# Designing a minibinder for a SUKH superfamily protein

The target is a SUKH superfamily protein from Chitinophaga dinghuensis.

Target sequence: MKPDFNNTPFRSLQMYQRRMSETEGLSESEIIALEQEYDVKFPLVYRQFLALLGKKDGGLFHGYCMTYPAVRRNGEGALQLLKLPDGSLHPVSQELKPGYFFFAQWQGYNYWFFDCDAPEDDPLIYVLTDDNRIDPLDQTLSESITNFVG

Starting binder sequence: MIRVSASPGVPLDAVAAEDLAFLDTNPEKAVQRIERAIRTALRELGAEEGTMEVEYEQRGRRRRATFVYRDGEVESRVRRLDD

Folding the sequences together gives this model.
């Protein structure tokens, strides 16, 4: 079944319908269960993404880990990235807050996240990289996801 | 500096210079484009397997992208070289 991106922040993805392979979103109950597992409330735009493409993304985001269940390991991977040889975490780890959710990663060295505690429905995105830096992307979540299309 | 090597039978010029240059500014997109280029070239040649490695600099770090073609598909892995 092909997703309908109209009336969502992802309407620009509508033009890729012909080239998309199988897609599958999360159900409302699955999204709620994920929120309970992480003890967060997802921003509206992320819920919309999950409902459209959260299980199978139709091949739009080649190389990015953004679909369930694999996305569940992104937070663990981000912490592993910050692990120093002596087993401690790099000091930048102290900037990570409980509301940060790592919705995407690439090759184990770029991890993108937003703050679930931000007031915006479409929050700004940050990236954690393997040089132990957190940098703003200066893009909203919907902009970042749209820009990830390959 | 970008350095490219490949296993026998894999044409080094299968990948456009502009896609290689893109590795320093948008490696995710560059890798996607390089994968497609390798897949297209090796499918046309009827190859069963092949490997290409690209060494490049991104954000001040030396990195190696390894592309493995097998049976019509390409997988990639990127790792840091300064460890």
């Amino acid at each position: 079944m092909k997703p309908d991106f109209n009336n969502t922040p992802f309407r620009s993805l509508q033009m890729y319908q012909r080239r998309m392979s199988e897609t599958e979103g999360l159900s409302e109950s699955e999204i709620i269960a994920l929120e309970q597992e992480y003890d967060v409330k997802f921003p509206l735009v992320y819920r919309q993404f999950l409902a459209l493409l959260g299980k199978k993304d139709g091949g739009l985001f080649h190389g990015y880990c953004m679909t369930y269940p694999a996305v569940r390991r992104n937070g663990e991977g981000a912490l592993q990235l910050l692990k120093l040889p002596d087993g401690s975490l790099h000091p930048v780890s102290q900037e990570l807050k409980p509301g940060y959710f790592f919705f995407a990663q690439w090759q184990g060295y770029n991890y993108w996240f937003f703050d679930c505690d931000a007031p915006e429905d479409d929050p700004l995105i940050y990236v954690l990289t393997d040089d132990n830096r957190i940098d703003p992307l200066d893009q909203t979540l919907s902009e970042s996801i749209t820009n990830f299309v390959g | 500096m970008i350095r490219v090597s490949a296993s026998p039978g894999v044409p080094l010029d299968a990948v456009a210079a502009e896609d290689l240059a893109f590795l320093d500014t948008n490696p995710e997109k560059a890798v996607q484009r390089i994968e497609r280029a390798i897949r297209t070239a090796l499918r046309e040649l009827g190859a069963e397997e092949g490997t290409m490695e690209v060494e490049y600099e991104q954000r001040g770090r030396r990195r190696r992208a390894t592309f493995v073609y097998r049976d019509g598909e390409v997988e990639s892995r990127v790792r840091r070289l300064d460890d």

All structures and binding outcomes here are computed predictions, not measurements.

## Trial 1: Histidine in place of Arg59

Problem: Weaker or stronger: the binder with His59?

Solution: Neither, by prediction. The binder's loop residue Arg59 forms salt bridges with target Asp131 and Asp135 but lies near the like-charged Arg133. Histidine instead rests against Asp131 and hydrogen-bonds to it, so losses and gains may balance. The starting binder remains the parent sequence, the best design so far.

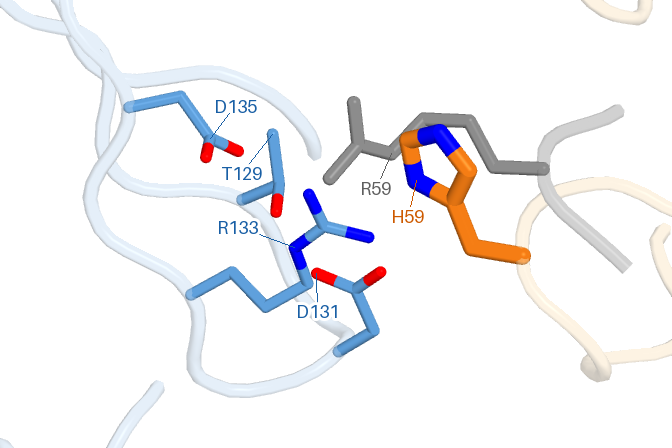
Histidine (orange) in place of Arg59 (gray), with target Thr129, Asp131, Arg133 and Asp135 (blue). Here and below, any dashes link polar atoms that lie close in one sampled model; the text goes by what most predictions agree on, which may be fewer bonds.

## Trial 2: Lysine in place of Glu28

Problem: Does the Lys28 variant hold the target more tightly?

Solution: Seemingly not; its predicted grip loosens greatly. Glu28, in binder helix 2, nestles against target Tyr64, Trp106 and Trp112 and hydrogen-bonds to Asn110. Lysine reverses the charge and cannot accept a hydrogen bond, which may matter, but the variant cannot be placed reliably.

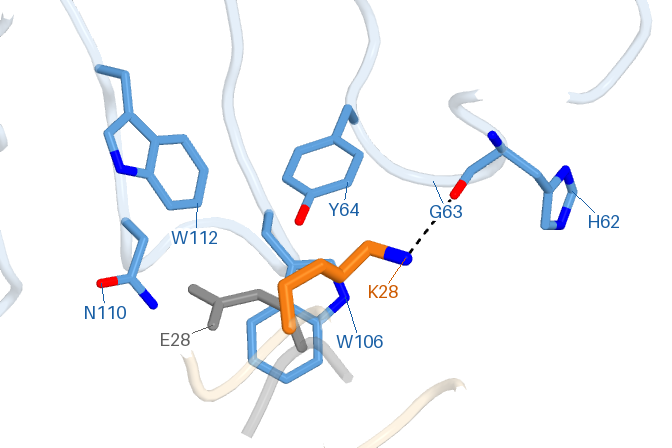
Lysine in place of Glu28, with target Tyr64, Trp106, Asn110 and Trp112.

## Trial 3: Lysine in place of Ser76

Problem: Evaluate this swap's effect on affinity for the target.

Solution: Predicted affinity decreases sharply. Ser76, in binder strand 4, only grazes target Gln107. A long, charged side chain may fit poorly here, though the modelled complex is too uncertain to tell.

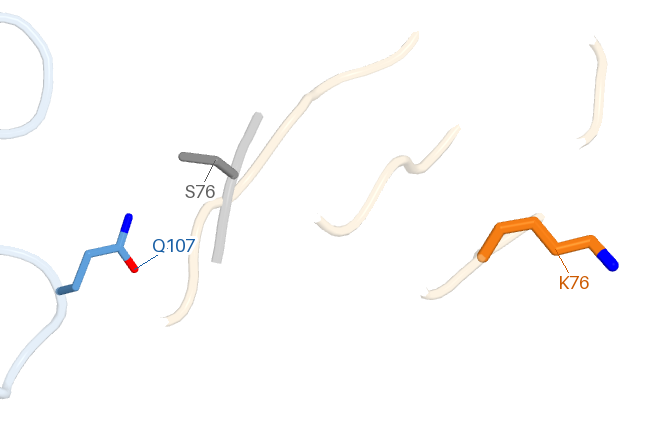
Lysine in place of Ser76, overlaid on the parent pose beside target Gln107.

## Trial 4: Aspartate in place of Glu28, threonine in place of Gln58, glutamate in place of Arg61

Problem: Do these swaps make the binder–target association less stable?

Solution: Yes, far less stable in the prediction, with no dependable binding geometry. In the parent sequence, Gln58 brushes target Tyr109 and Arg61 leans on target Asp131. Glu61 might repel that aspartate, and the shorter Asp28 might miss target Asn110, but no swap is isolated.

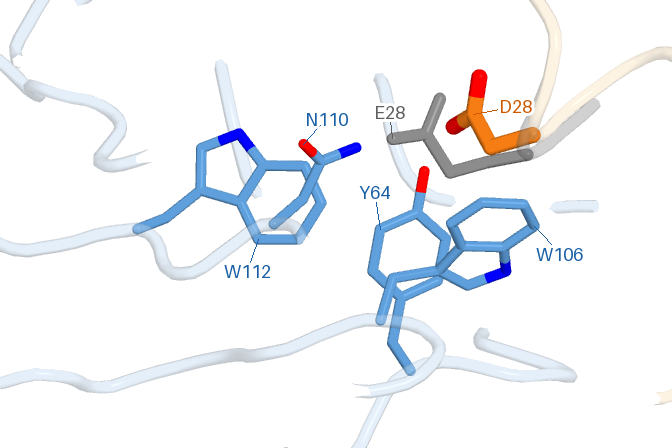
Aspartate in place of Glu28, overlaid on the parent pose with target Tyr64, Trp106, Asn110 and Trp112.

## Trial 5: Asparagine in place of Gln58, threonine in place of Ser76, lysine in place of Arg77

Problem: Weaker or stronger: the binder with these swaps?

Solution: Much stronger, as modelled. Glancing contacts on the binder's strands become hydrogen bonds: Asn58 to target Tyr109, and the Thr76 backbone to target Gln107. Binder Lys77, like the arginine, hardly meets Gln107, and Arg61 leaves target Asp131. Threonine's preference for strands may help, although credit belongs to the set. This becomes the parent sequence.

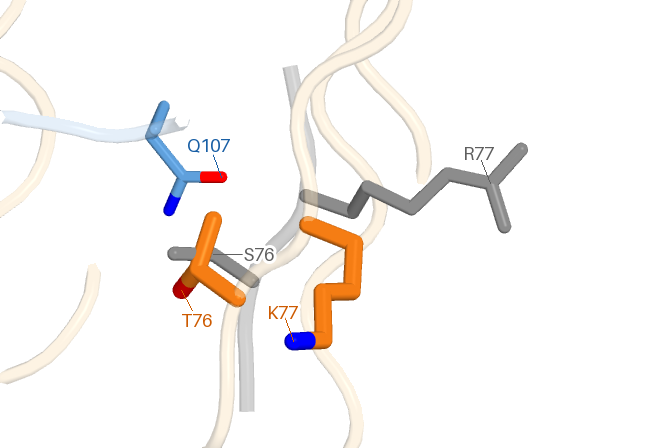
Threonine in place of Ser76 and lysine in place of Arg77, with target Gln107.

## Trial 6: Leucine in place of Arg59

Problem: Does the Leu59 variant hold the target more tightly?

Solution: Seemingly not; its computed grip loosens. Arginine hydrogen-bonds to target Thr129 and pairs with Asp131 and Asp135, whereas leucine finds no lasting partner. Since histidine is tolerated in the starting binder, polar contact may matter more here than charge.

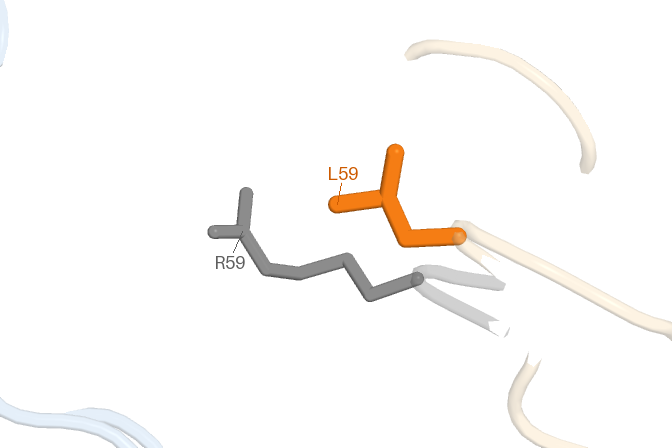
Leucine in place of Arg59, with the parent overlaid on the new pose and no target residue close enough to draw.

## Trial 7: Lysine in place of Glu28

Problem: Evaluate this swap's effect on affinity in the current parent sequence.

Solution: Predicted affinity decreases. Lysine keeps glutamate's packing against target Tyr64, Trp106 and Trp112 but loses the hydrogen bond to Asn110. Either carbon chain apparently suits the rings, while glutamate's tip adds something lysine's cannot.

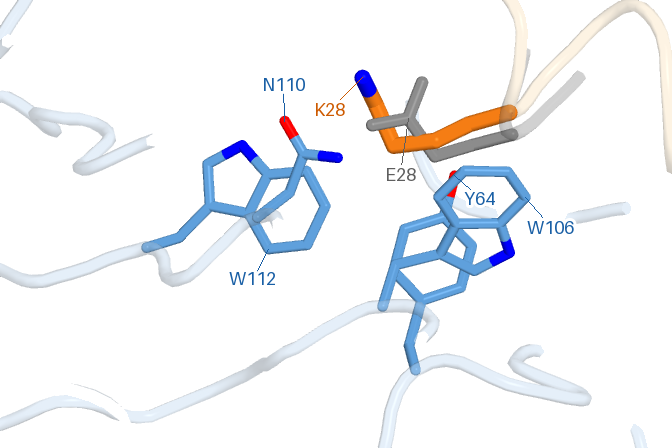
Lysine in place of Glu28, with target Tyr64, Trp106, Asn110 and Trp112.

## Trial 8: Glutamine in place of Asn58, leucine in place of Arg63, phenylalanine in place of Arg80

Problem: Do these swaps make the association less stable?

Solution: Yes, modelled stability drops steeply, and the binder's placement becomes uncertain. Leu63, in strand 3, cannot reproduce arginine's salt bridge to target Asp130, and Phe80 removes another nearby positive charge. Gln58 may forfeit the hydrogen bond to target Tyr109. Any of these could contribute.

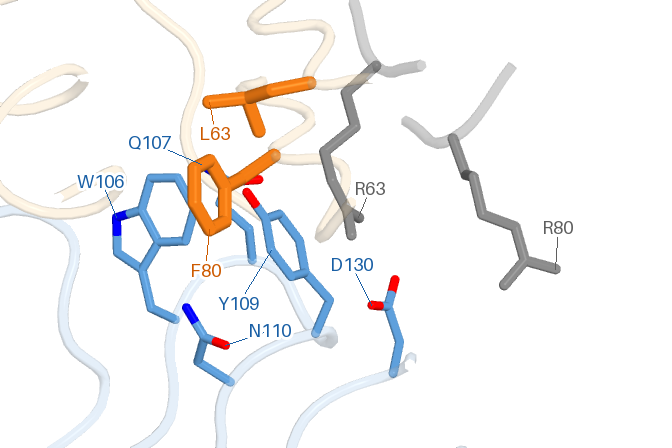
Leucine in place of Arg63 and phenylalanine in place of Arg80, overlaid on the parent pose near target Tyr109 and Asp130.

## Trial 9: Leucine in place of Pro27, isoleucine in place of Arg36, valine in place of Lys77

Problem: Weaker or stronger: the binder with these swaps?

Solution: Much weaker, by prediction. Binder Leu27 still lies against target Trp106, and Val77 still skims target Gln107. Ile36 loses arginine's hydrogen bond to the target's Gly150 backbone, while binder Arg59 turns from target Asp131 and Asp135 toward Asn110 and Asp130. This trial alone cannot apportion the loss.

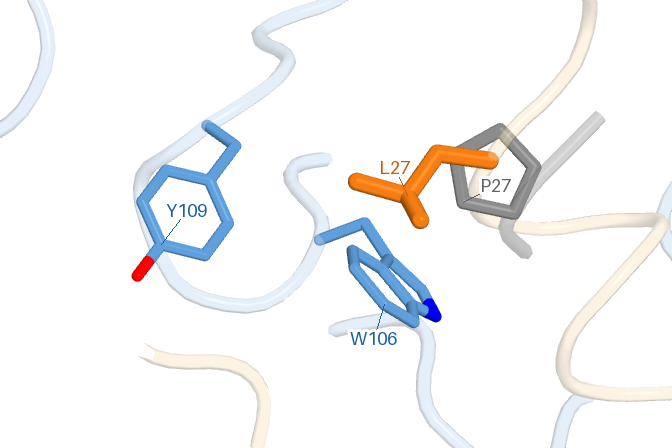
Leucine in place of Pro27, with target Trp106 and Tyr109.

## Trial 10: Proline in place of Glu28, arginine in place of Gln32, serine in place of Thr76

Problem: Does this variant hold the target more tightly?

Solution: Seemingly not; its predicted grip loosens. Binder Pro28 retains target Tyr64 and Trp106 but loses Trp112 and Asn110. Arg32 keeps a hydrogen bond to the target backbone at Phe148 but not His62, and Ser76 preserves the backbone bond to target Gln107. The contacts suggest, without proving, that the cost lies in helix 2.

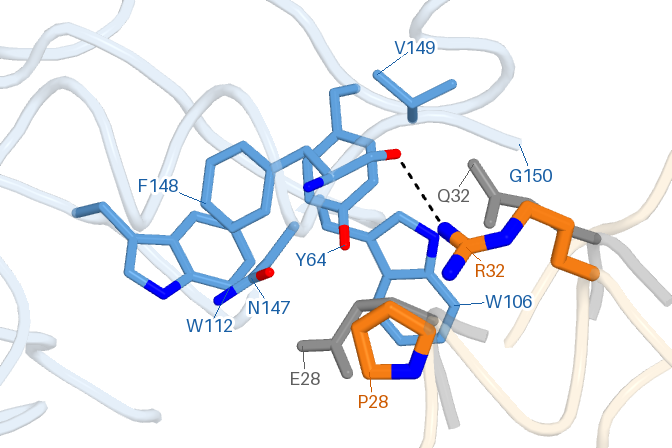
Arginine in place of Gln32 and proline in place of Glu28, with target Tyr64, Trp106, Trp112 and Phe148.

## Trial 11: Serine in place of Lys29

Problem: Evaluate this swap's effect on affinity.

Solution: Computed affinity decreases. Lys29 reaches from binder helix 2 to the target backbone at Asn147 and Val149. The shorter serine hydrogen-bonds to target Tyr64, Asn147 and Phe148, but the binder shifts, and its Pro27 and Val31 leave target Trp106. That lost packing probably outweighs the new bonds.

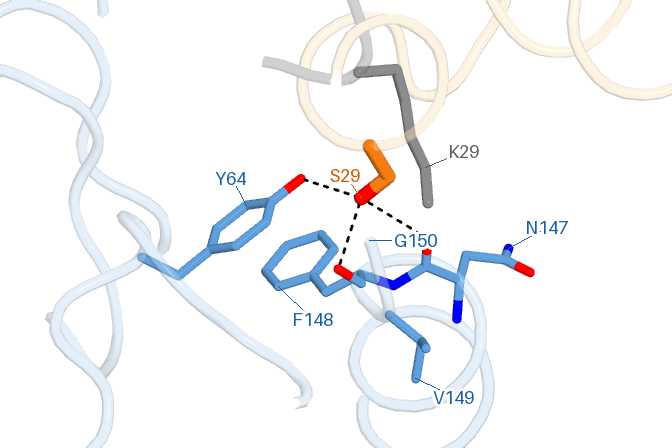
Serine in place of Lys29, with target Tyr64 and Asn147 through Gly150.

## Trial 12: Histidine in place of Val74

Problem: Does this swap make the association less stable?

Solution: Yes, much less stable by prediction. Val74, in binder strand 4, has only marginal contact with target His62. The larger, polar histidine might disturb the strand or crowd the interface, but no trustworthy pose emerges to explain the loss.

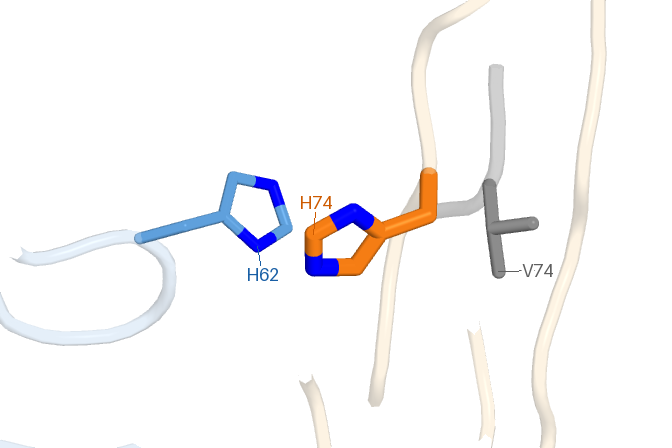
Histidine in place of Val74, overlaid on the parent pose beside target His62.

## Trial 13: Glutamine in place of Lys29, glycine in place of Gln32, histidine in place of Lys77

Problem: Weaker or stronger: the binder with these swaps?

Solution: Far weaker, as modelled. The original hydrogen bonds from binder positions 29 and 32 give way to bonds with target Tyr64, Gln139 and Ser144, and His77 has no stable contact. The binder shifts, pulling Pro27 off target Trp106 and Glu28 off target Tyr64. Helix 2 plausibly loses its anchoring, though the swaps' effects are not separated.

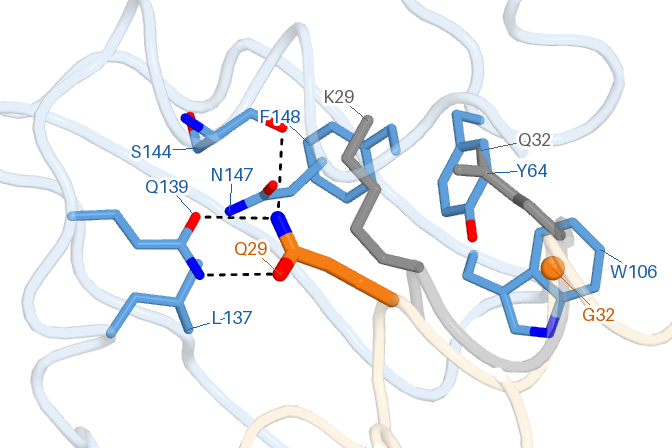
Glutamine in place of Lys29 and glycine in place of Gln32, with the parent overlaid on the new pose near target Tyr64, Gln139, Ser144 and Phe148.

## Trial 14: Leucine in place of Pro27

Problem: Does the Leu27 variant hold the target more tightly?

Solution: Seemingly not; its predicted grip loosens greatly, so this swap alone could account for trial 9. Both side chains meet target Trp106. Binder Arg59 again turns toward target Asp130, and Arg36 releases target Gly150. These contacts offer no clear explanation; proline's compact, rigid ring may help position helix 2.

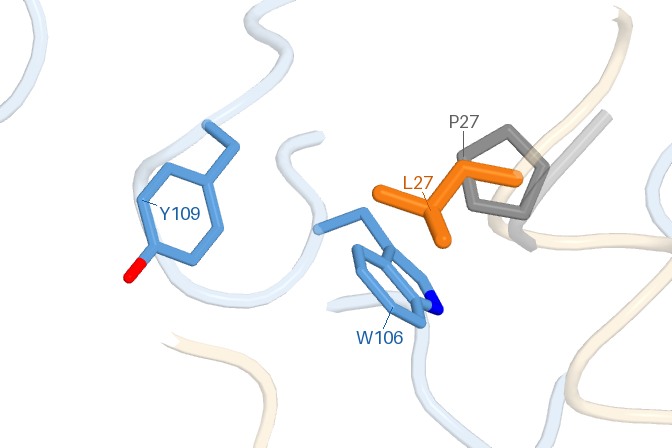
Leucine in place of Pro27, with target Trp106 and Tyr109.

## Trial 15: Aspartate in place of Arg36, glutamate in place of Arg63, isoleucine in place of Val78

Problem: Evaluate the effect of these swaps on affinity.

Solution: Predicted affinity falls sharply, and the new contacts cannot be read with confidence. Binder Glu63 may repel target Asp130, and Asp36 is ill suited to replace arginine's bond to target Gly150. Val78 fits against target Trp106, Gln107 and Tyr109, where isoleucine might be too bulky. Each remains a conjecture.

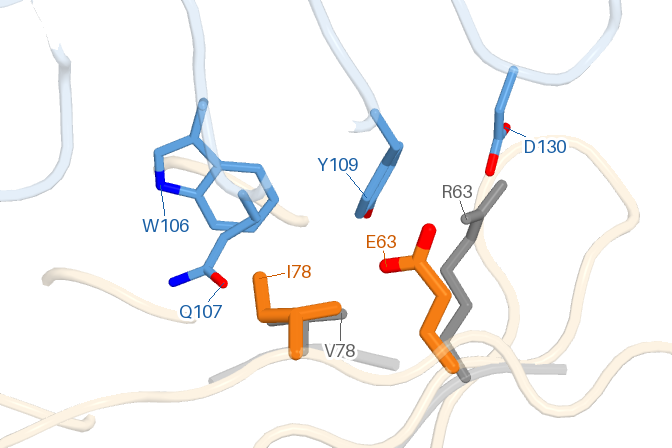
Isoleucine in place of Val78 and glutamate in place of Arg63, overlaid on the parent pose with target Trp106, Gln107, Tyr109 and Asp130.

## Trial 16: Isoleucine in place of Tyr56

Problem: Does this swap make the association less stable?

Solution: Yes, computed stability falls greatly. Tyr56, in binder strand 2, hydrogen-bonds to target Tyr109. Isoleucine lacks both the hydroxyl and the ring, and with the variant's placement unresolved, either could be responsible.

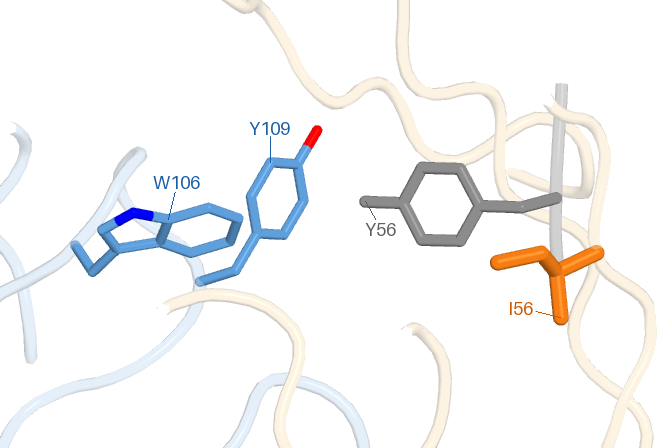
Isoleucine in place of Tyr56, with target Trp106 and Tyr109.

## Trial 17: Leucine in place of each of Val31, Arg36 and Tyr56

Problem: Weaker or stronger: the binder with these leucines?

Solution: Much weaker by prediction, with no reliable arrangement on the target. Leucine side chains cannot supply the hydrogen bonds to target Gly150 and Tyr109, and binder Leu31 may crowd target Trp106. Losing Tyr56 might suffice, given trial 16.

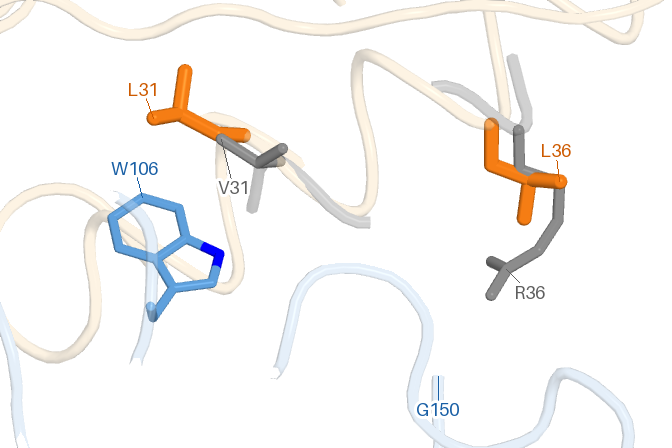
Leucine in place of Arg36 and Val31, overlaid on the parent pose with target Trp106 and Gly150.

## Trial 18: Lysine in place of Arg63

Problem: Does the Lys63 variant hold the target more tightly?

Solution: Seemingly yes; its predicted grip tightens. Lysine keeps the salt bridge to target Asp130 but gives up arginine's contact with Tyr109, which now hydrogen-bonds to the binder's Arg80 backbone. The slimmer tip may make room for that bond. Binder Arg59 moves toward target Asn110 and Asp130, but it also does so with Leu27, so that move alone is an unlikely explanation. This swap is kept.

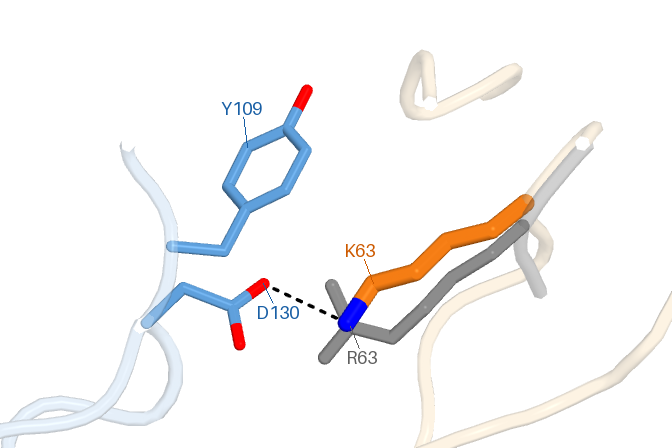
Lysine in place of Arg63, with target Tyr109 and Asp130.

## The resulting design

The best design comes from trial 18 and carries Asn58, Lys63, Thr76 and Lys77. It is predicted to bind far better than the starting binder, with a confidently modelled interface.

Final binder sequence: MIRVSASPGVPLDAVAAEDLAFLDTNPEKAVQRIERAIRTALRELGAEEGTMEVEYENRGRRKRATFVYRDGEVETKVRRLDD

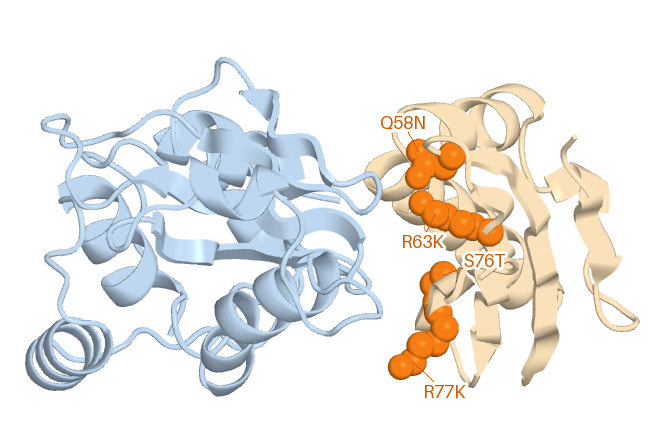
The final complex, with the target pale blue, the binder pale orange and the changed side chains as orange spheres.

## What this target wants

The predictions favor a helix fitted against the target's aromatic patch. Compact Pro27 and Val31 on the binder cover target Trp106, while Glu28 combines aromatic packing with a hydrogen bond to target Asn110. Long hydrogen-bond donors at binder positions 29, 32 and 36 reach the target backbone from Asn147 to Gly150.

On the binder's strands, they favor Tyr56 and Asn58 as polar partners for target Tyr109, small branched residues at 74, 76 and 78, and backbone bonds to target Gln107 and Tyr109. Asn58, Thr76 and Lys77 are supported only as a group. Facing the target's acidic loop, the binder does best with lysine at 63 and a polar side chain at 59.

The predictions argue against leucine at binder position 27 or 59, lysine at 28 or 76, serine at 29, isoleucine at 56 and histidine at 74. Acidic swaps facing target Asp130 and Asp131 also look unfavorable, though they appear only in combinations.